# Designing a minibinder for the NACHT domain of rabbit NOD2

The target is the NACHT domain of rabbit nucleotide-binding oligomerization domain-containing protein 2 (NOD2): DTVLVVGEAGSGKSTLLQQVHLLWATGQDFQEFLFVFPFSCRQLQCVARPLSVMTLLFEHCCWPDVGQQDVFQFLLDHPDRILLTFDGFDEFKFKFTDHERHCSPTDPTSVQTLLFNLLQGNLLKNARKVLTSRPDA

The starting design is a 67-residue minibinder: MTTAEAIKIIDEITEEVRRRGGKHSLKDLRHLKESKQELEDDPSANPNVVIYMIKNFLQIRRMLLGN

Backbone model:
């Protein structure tokens, strides 16, 4: 449930994410997903304070107007209906280690720890993740 | 929110989309109609979730189309 797209700068990998978002938004493909959360890794690396999964999703995309906990619980209960896209994953100096297990969707932790645990399946298991990265990352 | 409140919000968004128009509006209008139908037909549908689904969808549309 994780797809990594690797390419040099200017190779069109960000355009690929734009195409994925466009196909979803126009009903042409990816219709198994009820929600799409796009992230810029460049922007995420600037976040110094700890975030929960809820804050990551809603603060960097949009907050529900009402019933935030109902909506968040639905997302937790149906991760297979969620598409997460991460543009520029190589912006993180990210090292996979078993020492950073974080299974709580409500407890804040660093952006790096959240992303590590999303990729390991400890958070939002079965959510689809599509990442773009340069080859030397 | 209640199902009735959510349907009213969907109707308001539908009128806004119809008024603004544009080359993509028919797909937006179809999506809004289907979401409204879900709330009308399924007592178990959560109106808070349906409204957020619409908000998320429209945000992605705005990101791609610049409005």
């Amino acid at each position: 449930d994780t797809v990594l797209v690797v390419g040099e700068a200017g190779s069109g990998k960000s355009t690929l994410l734009q195409q994925v978002h466009l196909l979803w938004a126009t009903g042409q493909d990816f219709q198994e997903f009820l929600f799409v959360f796009p992230f810029s890794c460049r922007q995420l690396q600037c976040v110094a304070r700890p975030l929960s999964v809820m804050t990551l999703l809603f603060e960097h995309c949009c907050w529900p107007d009402v019933g935030q906990q109902d909506v968040f619980q639905f997302l937790l209960d149906h991760p297979d209906r969620i598409l997460l896209t991460f543009d520029g994953f190589d912006e993180f100096k990210f090292k996979f280690t078993d020492h950073e297990r974080h299974c709580s969707p409500t407890d804040p932790t660093s952006v790096q720890t959240l992303l590590f645990n999303l990729l390991q399946g400890n958070l939002l298991k079965n959510a689809r993740k599509v990442l773009t990265s340069r080859p030397d990352a | 929110m209640t199902t009735a409140e959510a349907i009213k919000i969907i109707d308001e968004i539908t009128e806004e989309v119809r008024r603004r128009g544009g080359k993509h509006s028919l797909k937006d209008l179809r999506h809004l109609k289907e979401s409204k139908q879900e709330l009308e037909d399924d007592p178990s549908a959560n109106p808070n979730v349906v409204i957020y689904m619409i908000k998320n969808f429209l945000q992605i549309r705005r990101m791609l189309l610049g409005n």

The site combines helices, loops and a short strand. The binder's third helix lies across hydrophobic target residues, including W24, F35, F37 and F58, with the target's acidic D65 and D70 nearby. All structures and binding outcomes here are computer predictions, not measurements.

Each variant makes swaps in the parent, the best binder so far. Residues belong to the binder unless marked as the target's.

## If we swap N to Y at position 48 and Y to F at position 52, should we expect the binder to improve?

Yes, improvement is expected, and this variant becomes the parent. In helix 3, N48 hydrogen-bonds to target D70, whereas Y48 lies against target V66, G67 and D70. F52 keeps the tyrosine's largely hydrophobic pocket, including target F35, F37 and F58, but loses its hydrogen bond to the backbone of target C62. Broader packing at position 48 may outweigh the lost bonds, though neither swap is tested alone.

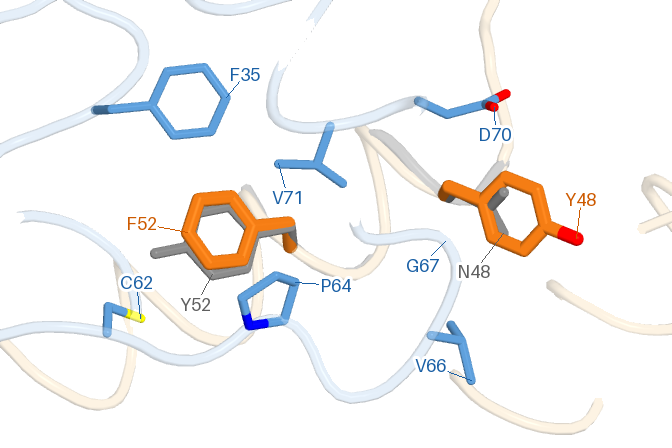
N to Y at position 48 and Y to F at position 52, with old side chains gray, new ones orange, and target residues including F35, C62, V66 and D70 blue. Here and below, any dashes link polar atoms that lie close in one sampled model; the text counts only contacts that most of the models share.

## Is the variant with H to F at position 24, S to T at position 44 and G to A at position 66 a stronger binder?

No, it is predicted to bind about as well, so the parent stays. These loop positions make no lasting contact with the target before or after the swaps, which fits the unchanged result.

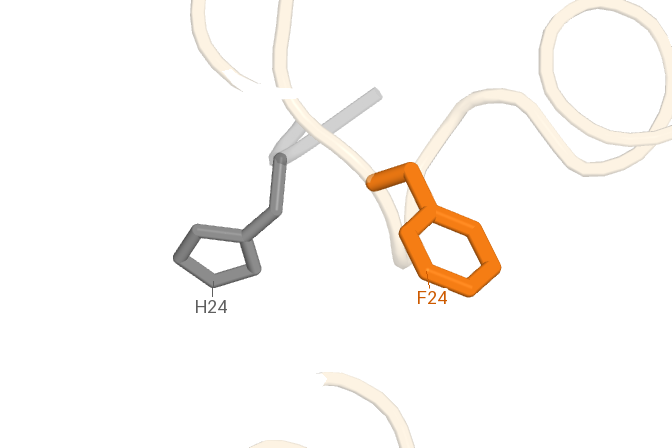
H to F at position 24, with no target residue near enough to draw.

## Does swapping I to T at position 10, H to F at position 31 and S to T at position 44 reduce binding?

Yes, predicted binding falls, and the swaps are dropped. These positions, in helix 1, helix 2 and a loop, have no stable hold on the target in either design. Elsewhere, K27 and R61 gain hydrogen bonds, but F52, M53 and K55 lose packing against target W63, L34 and C62, respectively. The swaps may act indirectly, by altering how the binder's helices fit together.

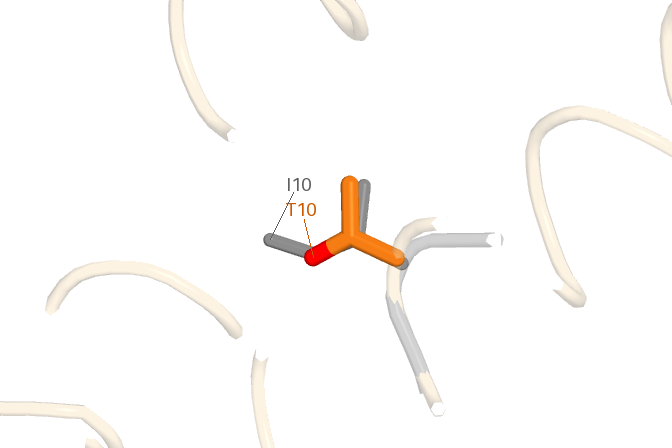
I to T at position 10, with no target residue within drawing range.

## Does the variant with N to D at position 46 and Y to N at position 48 hold the target more tightly?

Seemingly not; its modelled grip loosens, and the parent stays. Loop residue N46 hydrogen-bonds to target D70, while D46 puts a negative charge beside that acid. N48 regains its bond to target D70 but loses the tyrosine's contact with target V66, and K55 lets go of target C62 and W63. Charge repulsion and reduced packing are both plausible causes.

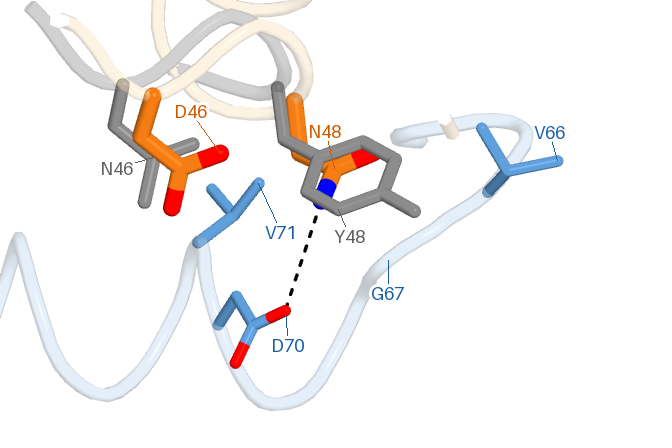
N to D at position 46 and Y to N at position 48, beside target V66, G67, D70 and V71.

## If we swap V to I at position 17, Y to N at position 48, M to E at position 53 and N to F at position 56, should we expect improvement?

No, expect a decline; the parent is kept. F56 spreads along the target's strand but cannot make the hydrogen bond that N56 donates to the backbone of target V36. E53 brings a charge beside target F35 and loses target L34, while position 48 gives up its ring. Any of these helix 3 swaps could contribute; position 17, in helix 1, stays off the interface.

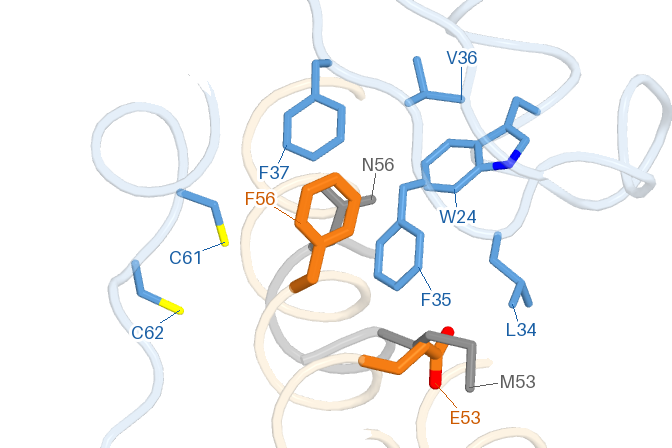
M to E at position 53 and N to F at position 56, with target residues including L34, F35, V36 and F37.

## Is the variant with E to Q at position 40, F to Y at position 52, M to E at position 53 and G to A at position 66 a stronger binder?

No, computed binding is about the same, and nothing carries forward. Y52 fills the same pocket and restores the bond to the backbone of target C62, while E53 again loses target L34. Positions 40 and 66 do not engage the target. Either ring seems acceptable at position 52, and glutamate seems tolerable at 53, although opposing effects could be cancelling.

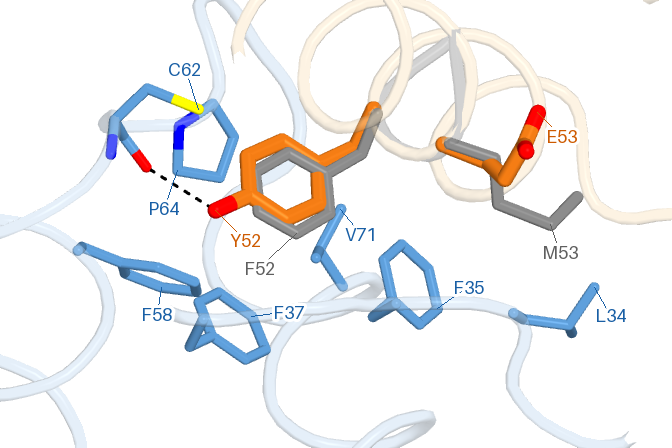
F to Y at position 52 and M to E at position 53, among target residues including L34, F35, F58 and C62.

## Does swapping K to R at position 8, I to V at position 13, D to Q at position 28 and R to Q at position 61 reduce binding?

Yes, it reduces predicted binding, so the parent stands. The swaps in helices 1 and 2 make no persistent target contact. In helix 3, R61 only grazes target A25 and T26, and Q61 adds a hydrogen bond to the backbone of target A25. K55 loses packing against target D65, but the contacts do not clearly explain the decline.

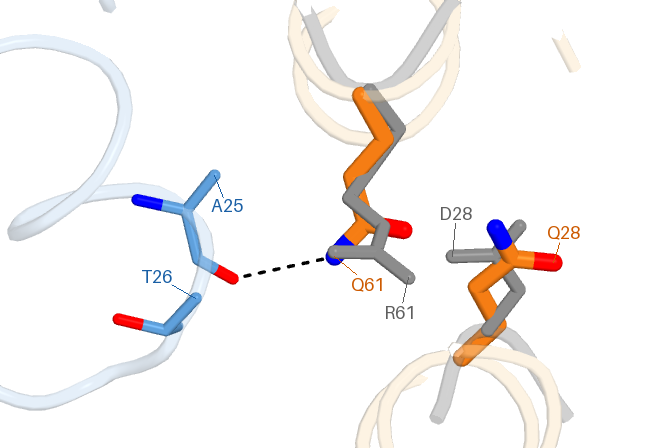
R to Q at position 61 and D to Q at position 28, with target A25 and T26.

## Does the variant with K to E at position 27, E to Q at position 40 and L to A at position 65 hold on more tightly?

Seemingly yes, though the predicted gain is slight, and it becomes the parent. K27 in helix 2 brushes target T26, whereas none of the new side chains settles against the target. The contacts leave this small gain unexplained.

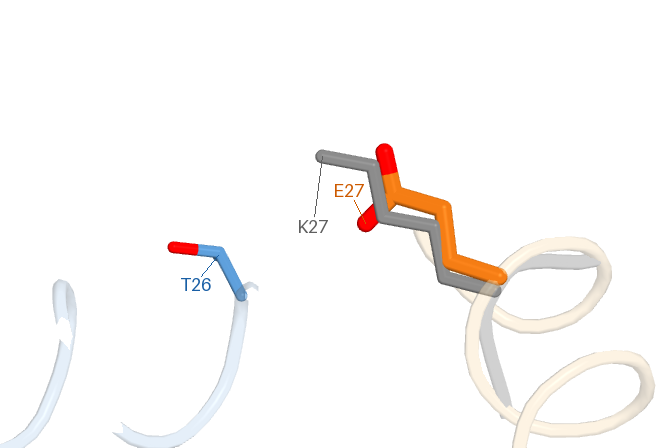
K to E at position 27, shown with target T26.

## If we swap H to F at position 24 and K to R at position 33, should we expect a better binder?

No, expect no meaningful change; the parent remains. Neither loop position 24 nor position 33 in helix 2 engages the target consistently in either design, and arginine preserves lysine's positive charge.

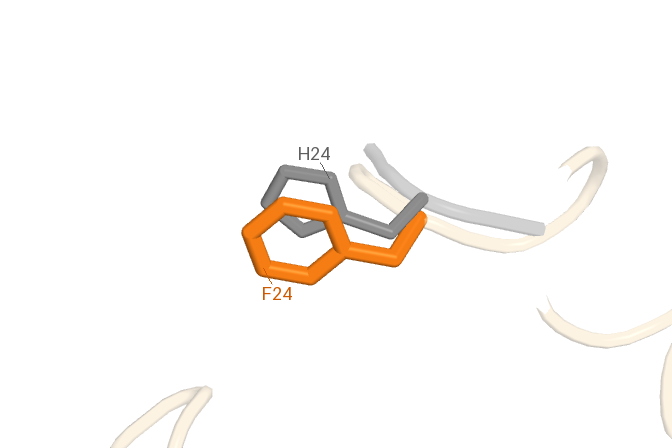
H to F at position 24, with no target residue close enough to show.

## Is the variant with A to E at position 4 and R to K at position 19 a stronger binder?

No, it is expected to bind much like the parent, which is retained. Both swaps lie in helix 1, outside the interface, where the added negative charge appears to be tolerated.

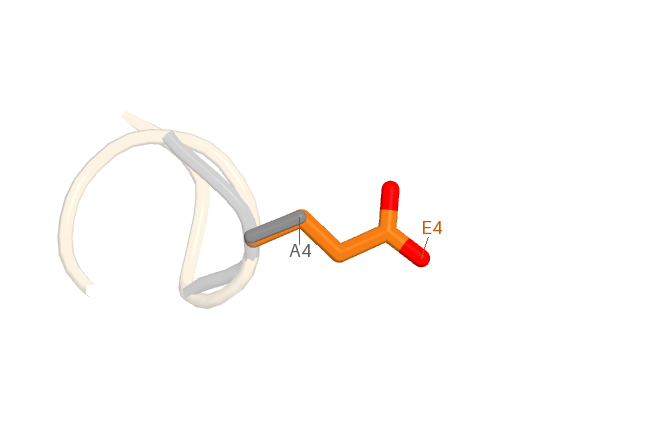
A to E at position 4, with no target residue near enough to appear.

## Does swapping N to H at position 46, N to M at position 56 and I to S at position 60 reduce binding?

Yes, predicted binding drops sharply, and the variant is set aside. I60 in helix 3 nestles against target W24, V36 and P38; the small, polar S60 leaves that patch and hydrogen-bonds to target H21. M56 adds packing but loses the bond to the backbone of target V36. H46 trades the bond to target D70 for contact with target F74. Lost hydrophobic cover and lost hydrogen bonds may both matter.

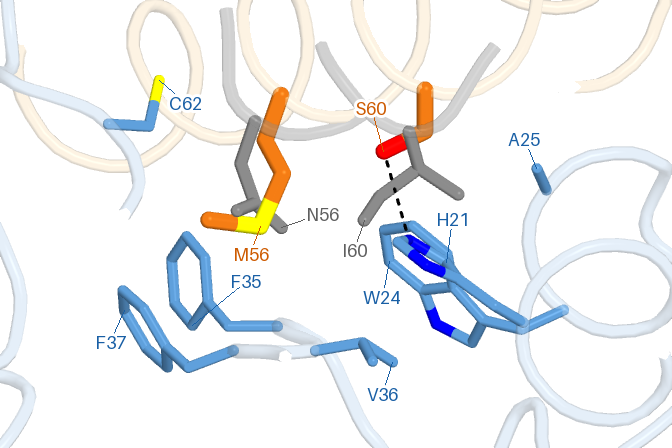
N to M at position 56 and I to S at position 60, with target residues including H21, W24, F35 and V36.

## Does the variant with E to Q at position 38, N to D at position 46, M to R at position 53 and R to T at position 61 grip more tightly?

Seemingly not; its computed grip is far looser, and the parent stays. The binder adopts a different pose, with R53 against target P64 where M53 had met target L34 and F35. D46 and T61 lose their predecessors' contacts with target D70 and A25, and position 38 in helix 2 has none. A long, charged arginine may fit methionine's hydrophobic spot poorly, but no single swap can be blamed.

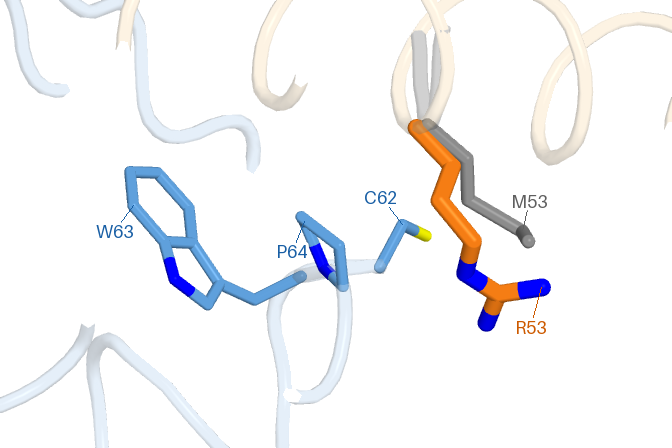
M to R at position 53, with the old binder laid onto the new pose beside target C62, W63 and P64.

## If we swap K to Q at position 8, H to F at position 24, S to T at position 44 and R to T at position 61, should we expect improvement?

Yes, improvement is expected, and this is the new parent. F24 now rests on target L22, and the unchanged E27 meets target T26. T61 only skims target A25, which R61 had leaned on, while positions 8 and 44 stay clear. Phenylalanine suits a leucine neighbor, yet the earlier F24 variants show neither this contact nor a gain. Perhaps the shorter T61 lets the loop approach, but that remains an inference.

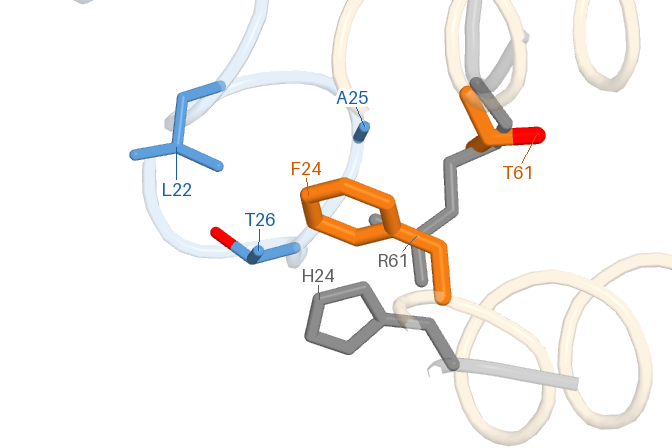
H to F at position 24 and R to T at position 61, with target L22, A25 and T26.

## Is the variant with E to S at position 27, R to Q at position 30, T to S at position 44 and N to F at position 56 a stronger binder?

No, it is predicted to be far weaker and is discarded. F56 again exchanges the bond to the backbone of target V36 for wider packing. In helix 2, Q30 loses R30's hydrogen bond to the backbone of target A25, and S27 scarcely reaches target T26. Position 44 stays off the target, while F24 slips from target L22. As in every variant with a bulkier residue at 56, F52 loses target F37, which suggests crowding.

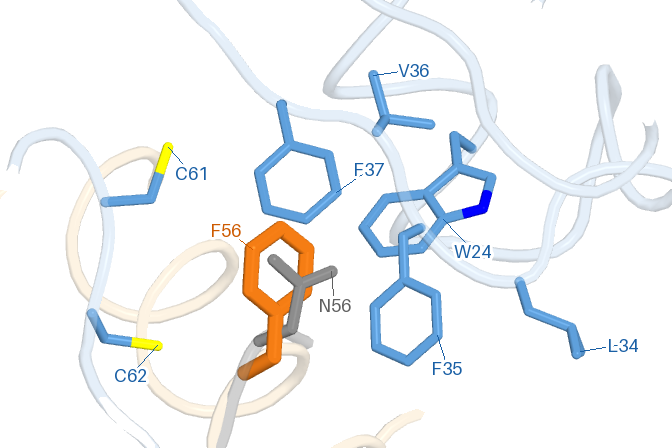
N to F at position 56, with target residues including W24, F35, V36 and F37.

## Which design comes out on top?

The best is the last parent, which is predicted to bind far better than the start. It carries Y48 and F52, then E27, Q40 and A65, and finally Q8, F24, T44 and T61, and its interface is modelled with confidence.

Its sequence is: MTTAEAIQIIDEITEEVRRRGGKFSLEDLRHLKESKQELQDDPTANPYVVIFMIKNFLQITRMLAGN

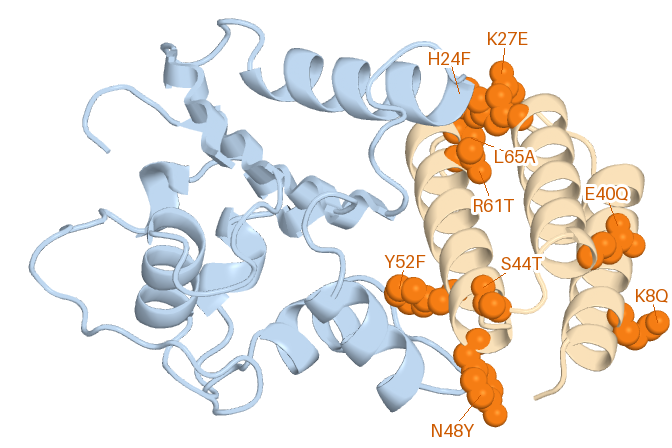
The final complex, with the target pale blue, the binder pale orange, and side chains that differ from the start as orange spheres.

## What does this target want from a binder?

The predictions favor an interface carried by helix 3: an aromatic ring at 52 in the pocket around target F35, F37 and F58, tyrosine at 48 beside target V66, and a hydrophobic residue at 60 against target W24. V49, M53, F57, M63 and L64 extend the nonpolar surface. F24 can add contact with target L22, though only in some backgrounds.

They also favor well-placed polar groups: N56 bonding to the backbone of target V36, N46 to target D70, and R30 to the backbone of target A25, with K55 forming a salt bridge to target D65.

Because swaps always come in groups, the warnings are tentative. The predictions disfavor variants with bulky hydrophobic residues at 56, aspartate at 46, asparagine at 48, serine at 60 or arginine at 53.